Antibody side chains against ribosomal protein uS15

An arginine near the end of a helix offers a binder several things at once: a positive charge, a long flank to pack against and a backbone open to hydrogen bonds. It belongs to the target, small ribosomal subunit protein uS15 from Trichodesmium erythraeum, and the binder facing it is an antibody Fv. Every structure and outcome here is computed by a prediction model, and no binding has been measured.

Target sequence: MALKQQRKQEIIGEYQTHETDTGSADVQVAMLTEKITKLSAHLRNNKQDYSSQRGLLKMIGKRKRLLTYIQKQNQERYKALITRLGIRG

Starting design: VH: EVQLVQSGAEVKKPGSSVKVSCKASGGTFKGYGASWVRQAPGQGLEWMGAITQVNGKTNYAQKFQGRVTITADESTSTAYMELSSLRSEDTAVYYCARESLLSALLDYWGQGTLVTVSS VL: NFMLTQPHSVSESPGKTVTISCTRSSGIIDKYLLQWYQQRPGSAPTTVIYEGSKRPSGVPDRFSGSIDSSSNSASLTISGLKTEDEADYYCQSYDISSNSLIFGGGTKLTVL

Co-folded model of the target and the binder:
């Protein structure tokens, strides 16, 4: 319990978003994309970490909402962003 | 907000390589691209390539493909550009810039690094 | 890749207005992927217009940007010209198909 909880807090702390550019949707999508990749890799080896599973789903949902917002503003900029981040369109 | 400080001027011989550093401080860097642009004396701006820092993906201008390598070190907030097989026409000021992933805006630029290639 | 074509030079007197054009060779010019930079001698470029018409904080409102869809071009307009506006100006865009930044050739503005 103690070791598992310490590791979980280390992972959560590692994946927290920087606040200095949180107003920019593209920066938020970029940081979420890295966090999603890292947390998905962690969960492949830690399938019982249900709190991190819920955190992953929350991040995926937030990224989807930000991407929808970006796409509605301008389709070409949306294409540029997903291309650079390697996100399936 | 962010400041980009580049490594100092270099004098190189033809056939050699140069590696220029670009250290970010005072603002956010990782959620952006790091782009490299050069300018030969009396000439315009020429894009060389960029790295998307969060995933390490690089894209290079066709002219430099095979000679340029762009990297980033998250732990030091530093981007690097290495140009190999130097020729005299590679004499230029080399700039790094922070690149918006959404618009490709280069919003903050380094001070530039003069690389002189002479025989 | 598409090309961005600018006049090589333009000149105008203090107090007057100048317009610098930037024409895209193929494909449709996209306002939201178009920037303008000012470069004074010996200095790094700085942004004067981004996303076609937006000004960064600290850029005077006498700098403005626009798009003309019929000519597939962008324009940087500087009104009330000052001698300090004498610089090189570059437009820049992004080619999604090659994931590449494209610069115009640059325009030298002389304030006479």
């Amino acid at each position: 319990m103690a070791l598992k909880q310490q590791r979980k807090q280390e992972i959560i702390g590692e994946y927290q978003t920087h606040e200095t550019d949180t107003g920019s949707a593209d920066v938020q999508v970029a940081m979420l994309t890295e966090k999603i990749t890292k947390l998905s890799a962690h969960l492949r080896n830690n399938k019982q970490d249900y709190s991190s599973q819920r955190g992953l789903l929350k991040m995926i949902g937030k990224r989807k909402r930000l991407l929808t917002y970006i796409q509605k503003q301008n389709q070409e900029r949306y294409k540029a962003l997903i291309t650079r981040l390697g996100i399936r369109g | 907000e962010v400041q980009l400080v580049q490594s100092g001027a270099e004098v190189k011989k033809p056939g050699s390589s140069v590696k220029v550093s670009c250290k970010a401080s005072g603002g956010t860097f990782k959620g952006y691209g790091a782009s490299w642009v050069r300018q030969a004396p009396g000439q315009g701006l020429e894009w060389m390539g960029a790295i998307t820092q969060v995933n390490g993906k690089t894209n290079y201008a066709q002219k430099f493909q095979g000679r340029v390598t762009i990297t980033a070190d998250e732990s030091t907030s530093t981007a690097y550009m290495e140009l190999s097989s130097l020729r005299s026409e590679d004499t230029a000021v080399y700039y790094c810039a922070r690149e918006s992933l959404l618009s490709a805006l280069l919003d903050y630029w380094g001070q530039g690094t003069l690389v002189t290639v002479s025989s | 890749n598409f090309m961005l074509t600018q006049p090589h030079s333009v000149s105008e007197s203090p107090g007057k207005t100048v317009t610098i054009s930037c024409t895209r060779s193929s494909g449709i010019i996209d306002k939201y992927l178009l920037q303008w930079y000012q470069q004074r001698p010996g200095s790094a470029p700085t942004t004067v217009i981004y996303e076609g018409s937006k000004r960064p904080s600290g850029v005077p409102d006498r700098f403005s940007g626009s798009i003309d869809s019929s000519s597939n071009s962008a324009s940087l307009t500087i009104s009330g010209l000052k001698t300090e506006d004498e610089a090189d100006y570059y437009c820049q865009s992004y080619d999604i198909s090659s994931n590449s930044l494209i610069f115009g050739g640059g325009t030298k503005l002389t304030v006479l």

Numbering runs sequentially along each chain. Antibody residues are marked heavy or light, and unmarked residues are the target's. The arginine is R84, and the site also includes charged D26, E34, E76 and R77 and nonpolar V27, A30, M31, L81 and L85. Each design makes one swap in the working design, the best so far, and is compared with it.

The first swap is light I96Y, in CDR-L3, where isoleucine rests against E76, K79 and A80. The prediction is essentially unchanged, so isoleucine stays. Tyrosine keeps the packing with E76 and K79 and adds a hydrogen bond to E76, but the antibody shifts on the target and heavy K30 loses its salt bridge to E34. The new and lost interactions may roughly cancel.

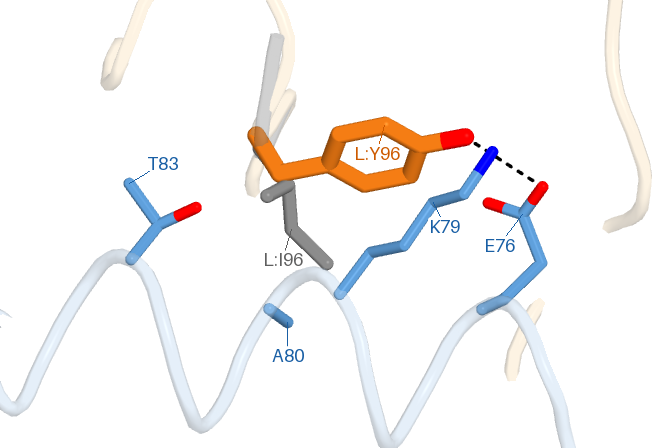
Light I96Y with target E76, K79, A80 and T83 in blue, the old side chain in gray and the new in orange, with the old binder laid onto the new pose. Here and below, any dashes link polar atoms that lie close in one sampled model; a bond that most other predictions lack is treated as absent in the text.

Heavy S100D replaces a CDR-H3 serine that hydrogen bonds to D26 and, through its backbone, to R84. The result is a large predicted loss, and serine is kept. The model cannot place this antibody reliably, so there are no new contacts to interpret. A likely cause is that aspartate removes a hydrogen bond donor and sets a negative charge beside the already negative D26.

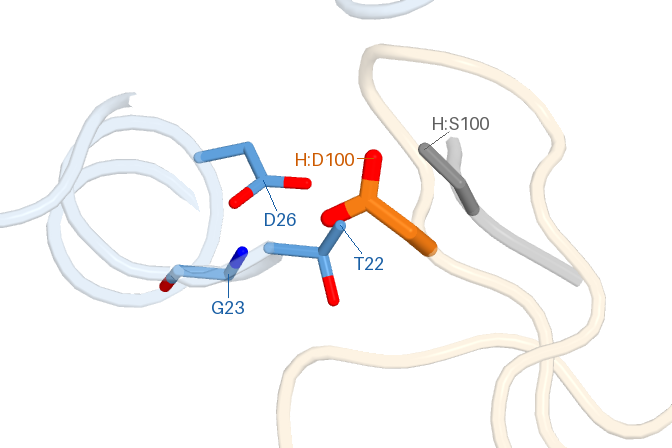
Heavy S100D with target T22, G23 and D26.

In CDR-H2, heavy V54I adds one carbon to a valine that touches A30. The design comes out about level and is set aside. Isoleucine reaches E34 as well as A30, while heavy N55 loses its hydrogen bond to the backbone of L85. The extra reach seems to bring no net benefit.

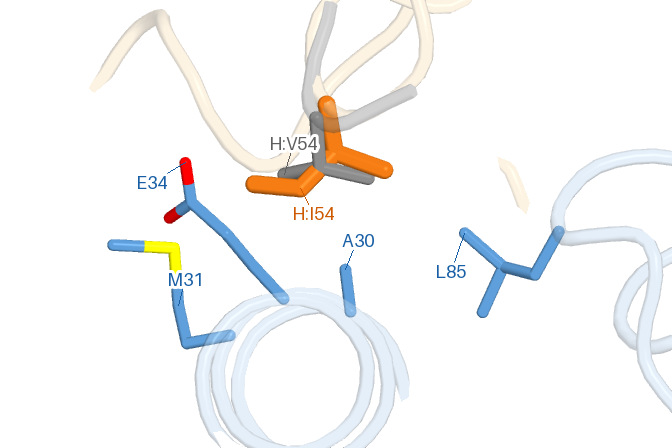
Heavy V54I with target A30, M31, E34 and L85.

Heavy G31Y changes a CDR-H1 glycine that only grazes V27, A30 and M31. This design comes out ahead in the prediction and becomes the working design. Tyrosine lies against all three residues and E34, and also hydrogen bonds to E34, although heavy V54 loses touch with A30. The ring probably succeeds by covering nonpolar helix surface that glycine leaves open, while its hydroxyl suits the neighboring acid.

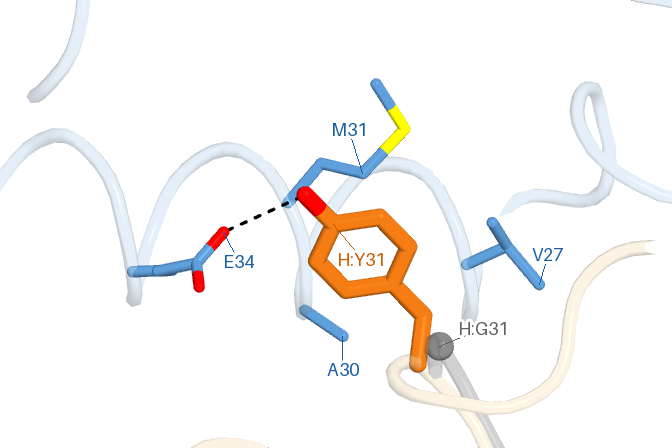
Heavy G31Y with target V27, A30, M31 and E34.

Light Y32G removes a CDR-L1 ring that leans on N74 and R77. The swap brings a predicted gain and is carried forward with heavy G31Y. The glycine backbone hydrogen bonds to R77, and light E51 now packs against that arginine, though heavy L102 loses a backbone hydrogen bond to D26. Removing the ring may let R77 settle closer to the light chain. A side chain can touch the target without being the best occupant of its position.

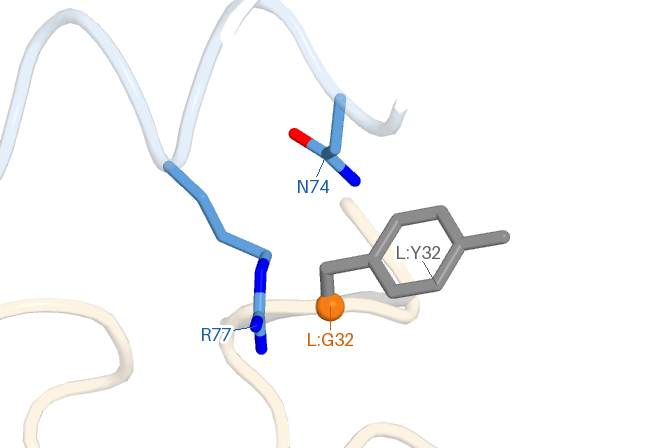
Light Y32G with target N74 and R77, the old binder laid onto the new pose.

Heavy Y31N exchanges the tyrosine spanning V27, A30, M31 and E34 for a small amide. The design falls behind in the prediction, so tyrosine remains. Asparagine packs against M31 alone and makes no hydrogen bond to E34, and new contacts between heavy T28 and D21 do not make up the difference. Like glycine, it is probably too small to cover this stretch of helix.

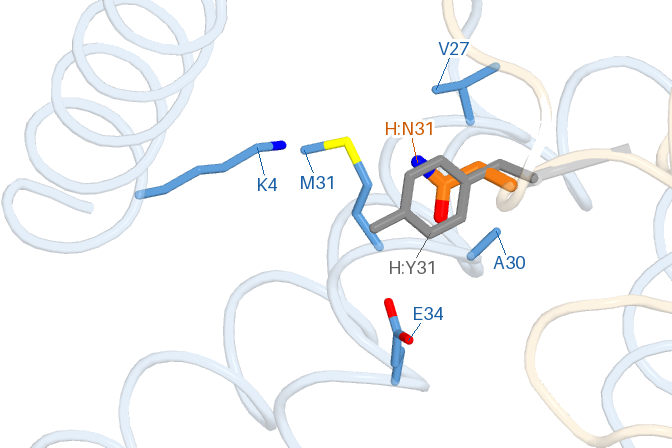
Heavy Y31N with target K4, V27, A30, M31 and E34.

In CDR-L3, light Y94L replaces a ring lying against A80 and R84. There is no clear predicted change, and the working design keeps tyrosine. Leucine holds the R84 contact and gives up A80, while heavy L101 and heavy L102 gain backbone hydrogen bonds to D26. Either an aromatic or an aliphatic side chain appears able to support the arginine here.

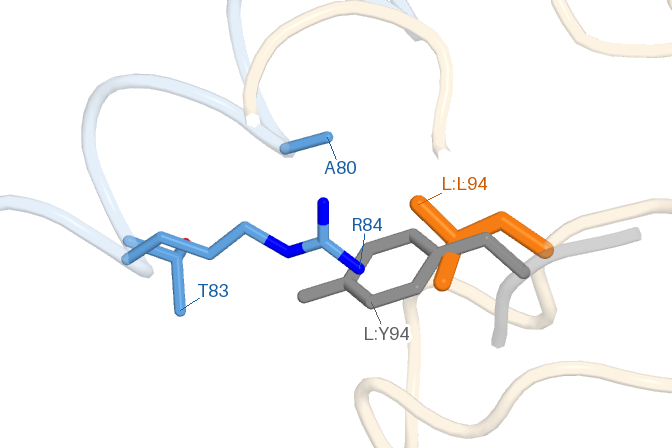
Light Y94L with target A80, T83 and R84.

Heavy T52D alters a CDR-H2 threonine in only glancing contact with R84 and L85. It comes out far behind in the prediction and is dropped. Aspartate hardly engages those residues either and forms no salt bridge, while backbone hydrogen bonds from heavy S100 to R84 and light G32 to R77 disappear. One possible explanation is that the carboxylate loses access to water without finding a partner. An arginine nearby does not guarantee a charge pair.

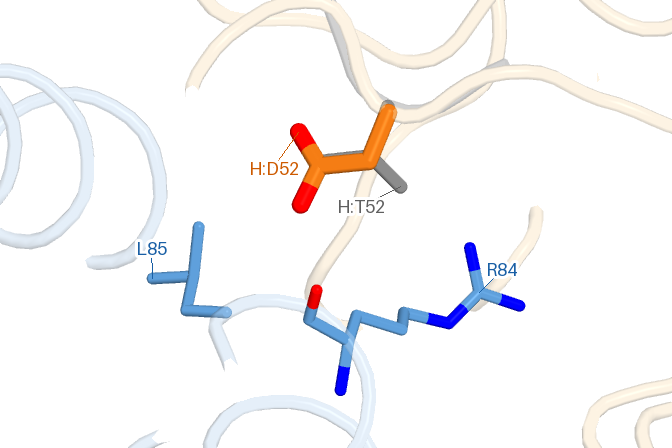
Heavy T52D with target R84 and L85.

Heavy T28S trims a methyl group from a CDR-H1 residue that has no consistent target contact in the working design. The prediction scarcely moves, and threonine stays. Serine finds no lasting partner either, which suggests that the methyl matters little to the interface.

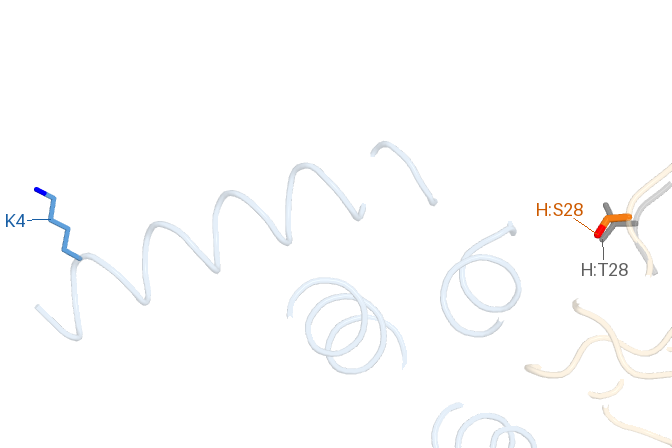
Heavy T28S with target K4.

Light I96W puts tryptophan in place of the isoleucine against E76, K79 and A80. A slight predicted loss follows, so the swap is not kept. Tryptophan hydrogen bonds to E76 but packs only against K79, and both heavy S100 and heavy L101 lose backbone hydrogen bonds to R84. As with tyrosine at this position, a bond to E76 yields no overall advantage, perhaps because accommodating a ring disturbs contacts elsewhere.

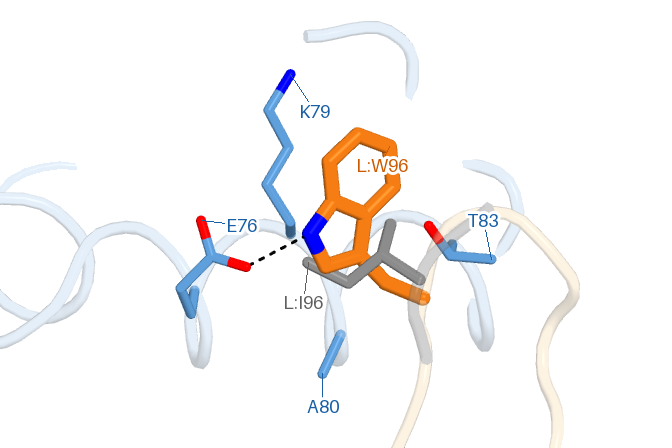
Light I96W with target E76, K79, A80 and T83.

Heavy G27Y adds a ring at a CDR-H1 glycine with no regular partner on the target. The design comes out behind in the prediction, and glycine is retained. Tyrosine also makes no stable contact, and the backbone bonds from heavy S100 to R84 and light G32 to R77 are lost. Local contacts do not explain the result, though the loop may need a shape that glycine adopts more easily.

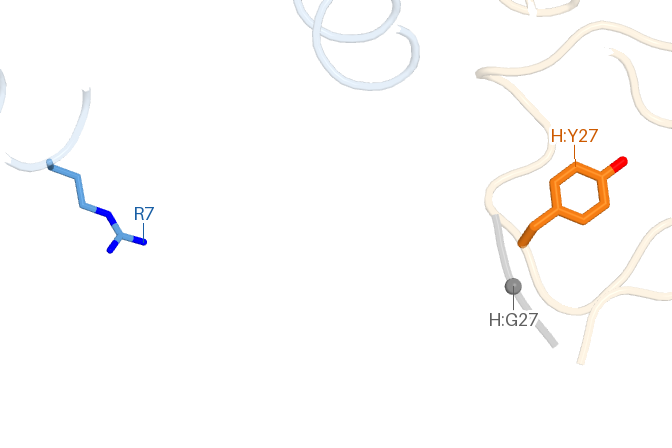
Heavy G27Y with target R7.

In CDR-H3, heavy Y108T replaces a tyrosine that does not consistently meet the target. The two designs are about even in the prediction, leaving the working design as it is. Threonine just brushes H18, and heavy E1 picks up contacts with H18 and E19, while hydrogen bonds to T83 and R84 are lost elsewhere. The ring appears dispensable for this interface.

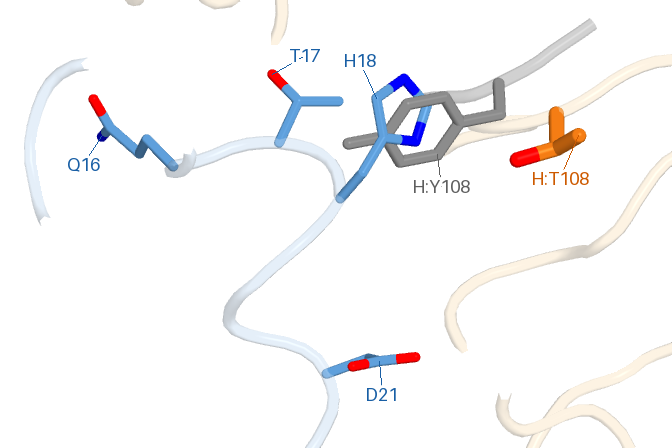
Heavy Y108T with target Q16, T17, H18 and D21.

Heavy E99L substitutes leucine for the CDR-H3 glutamate that forms a salt bridge with R84. The predicted loss is large, and glutamate stays. Leucine packs against R84 but cannot pair with its charge, and heavy S100 loses its backbone bond to the same residue. An arginine surrounded by antibody side chains probably needs a countercharge, for which nonpolar contact is a poor substitute.

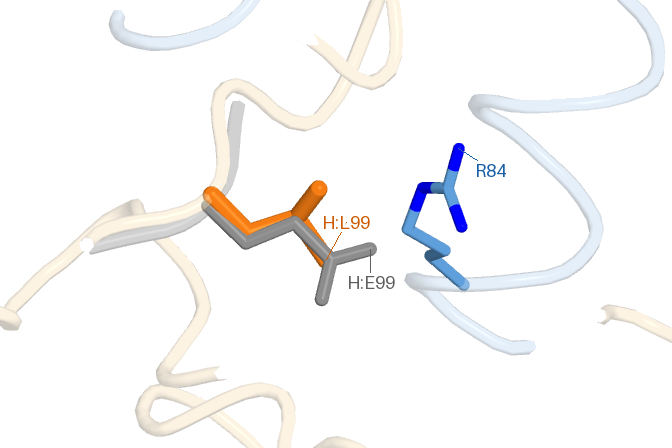
Heavy E99L with target R84.

Heavy L101V shortens a CDR-H3 leucine that sits against R84 and L85 and bonds to R84 through its backbone. This gives a predicted loss and is not carried forward. Valine touches D26 and L81 instead, and the backbone bonds from heavy S100 to R84 and light G32 to R77 are gone. Being shorter and branched closer to the backbone, valine may both miss leucine's partners and reposition the loop.

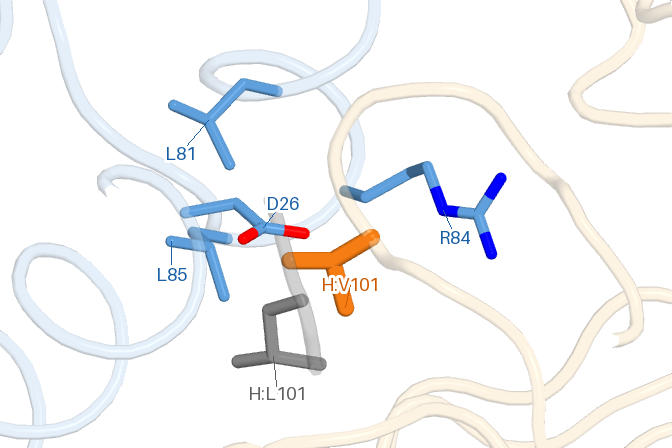
Heavy L101V with target D26, L81, R84 and L85.

In CDR-H2, heavy K57T removes a lysine that hydrogen bonds to the backbone of T83. The prediction shows neither a clear gain nor a clear loss, so lysine remains. Threonine has no persistent contact with the target, while heavy L101 gains a backbone bond to D26. The lysine's bond seems either to contribute little or to be easily offset.

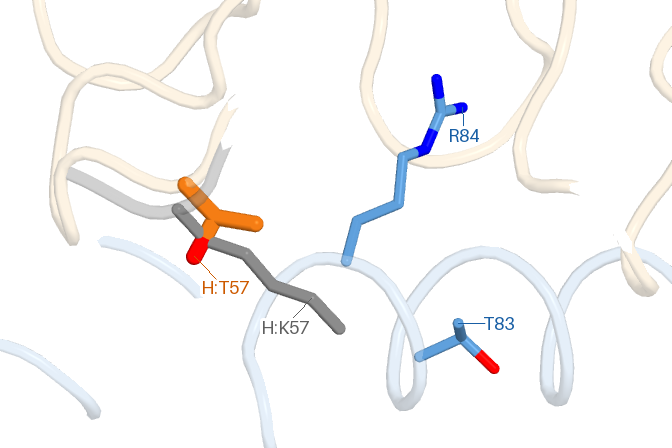
Heavy K57T with target T83 and R84.

Light I96V takes one carbon from the isoleucine touching E76, K79 and A80. It comes out slightly ahead in the prediction and joins the working design. Valine keeps only the K79 contact, and light N99 now packs against T83. With tyrosine level and tryptophan slightly behind, a compact residue may help this loop settle, but the differences are too small to support a firm rule.

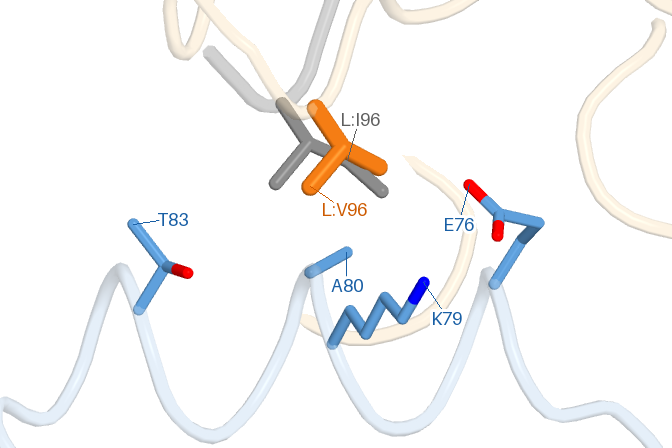
Light I96V with target E76, K79, A80 and T83.

The best design of the series combines heavy G31Y with light Y32G/I96V. It comes out far ahead of the starting design in the prediction, and its interface is modelled with confidence.

Final design: VH: EVQLVQSGAEVKKPGSSVKVSCKASGGTFKYYGASWVRQAPGQGLEWMGAITQVNGKTNYAQKFQGRVTITADESTSTAYMELSSLRSEDTAVYYCARESLLSALLDYWGQGTLVTVSS VL: NFMLTQPHSVSESPGKTVTISCTRSSGIIDKGLLQWYQQRPGSAPTTVIYEGSKRPSGVPDRFSGSIDSSSNSASLTISGLKTEDEADYYCQSYDVSSNSLIFGGGTKLTVL

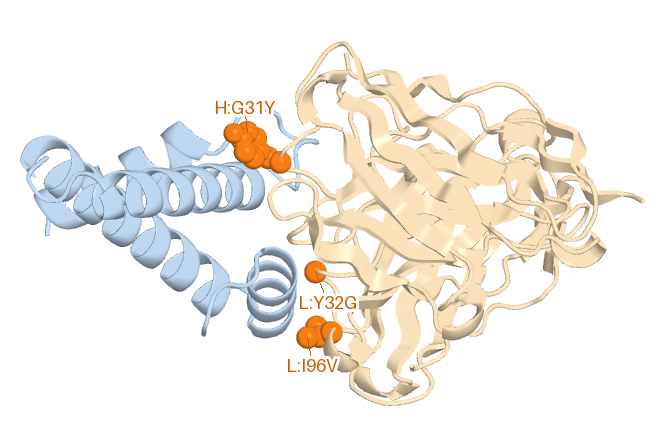
The whole final complex, with the target in pale blue, the binder in pale orange and the side chains that differ from the start as orange spheres.

Against this target, the predictions favor a CDR-H3 fitted around R84 and D26: glutamate at heavy 99 to pair with the arginine, a small neutral hydrogen bond donor at heavy 100 to meet the aspartate, and leucine at heavy 101 to reach R84 and L85. They also favor tyrosine at heavy 31, covering V27, A30 and M31 and bonding to E34. On the light chain they prefer glycine to tyrosine at position 32, where the backbone meets R77 alongside light E51, and they lean slightly toward valine at position 96.

The swaps tried at heavy 28, 54, 57 and 108 and at light 94 make little difference. What the predictions disfavor most is aspartate at heavy 52 or 100 and leucine in place of the charge at heavy 99. Small side chains at heavy 31, valine at heavy 101 and tyrosine at heavy 27 also fare worse, as does tryptophan at light 96 by a narrow margin.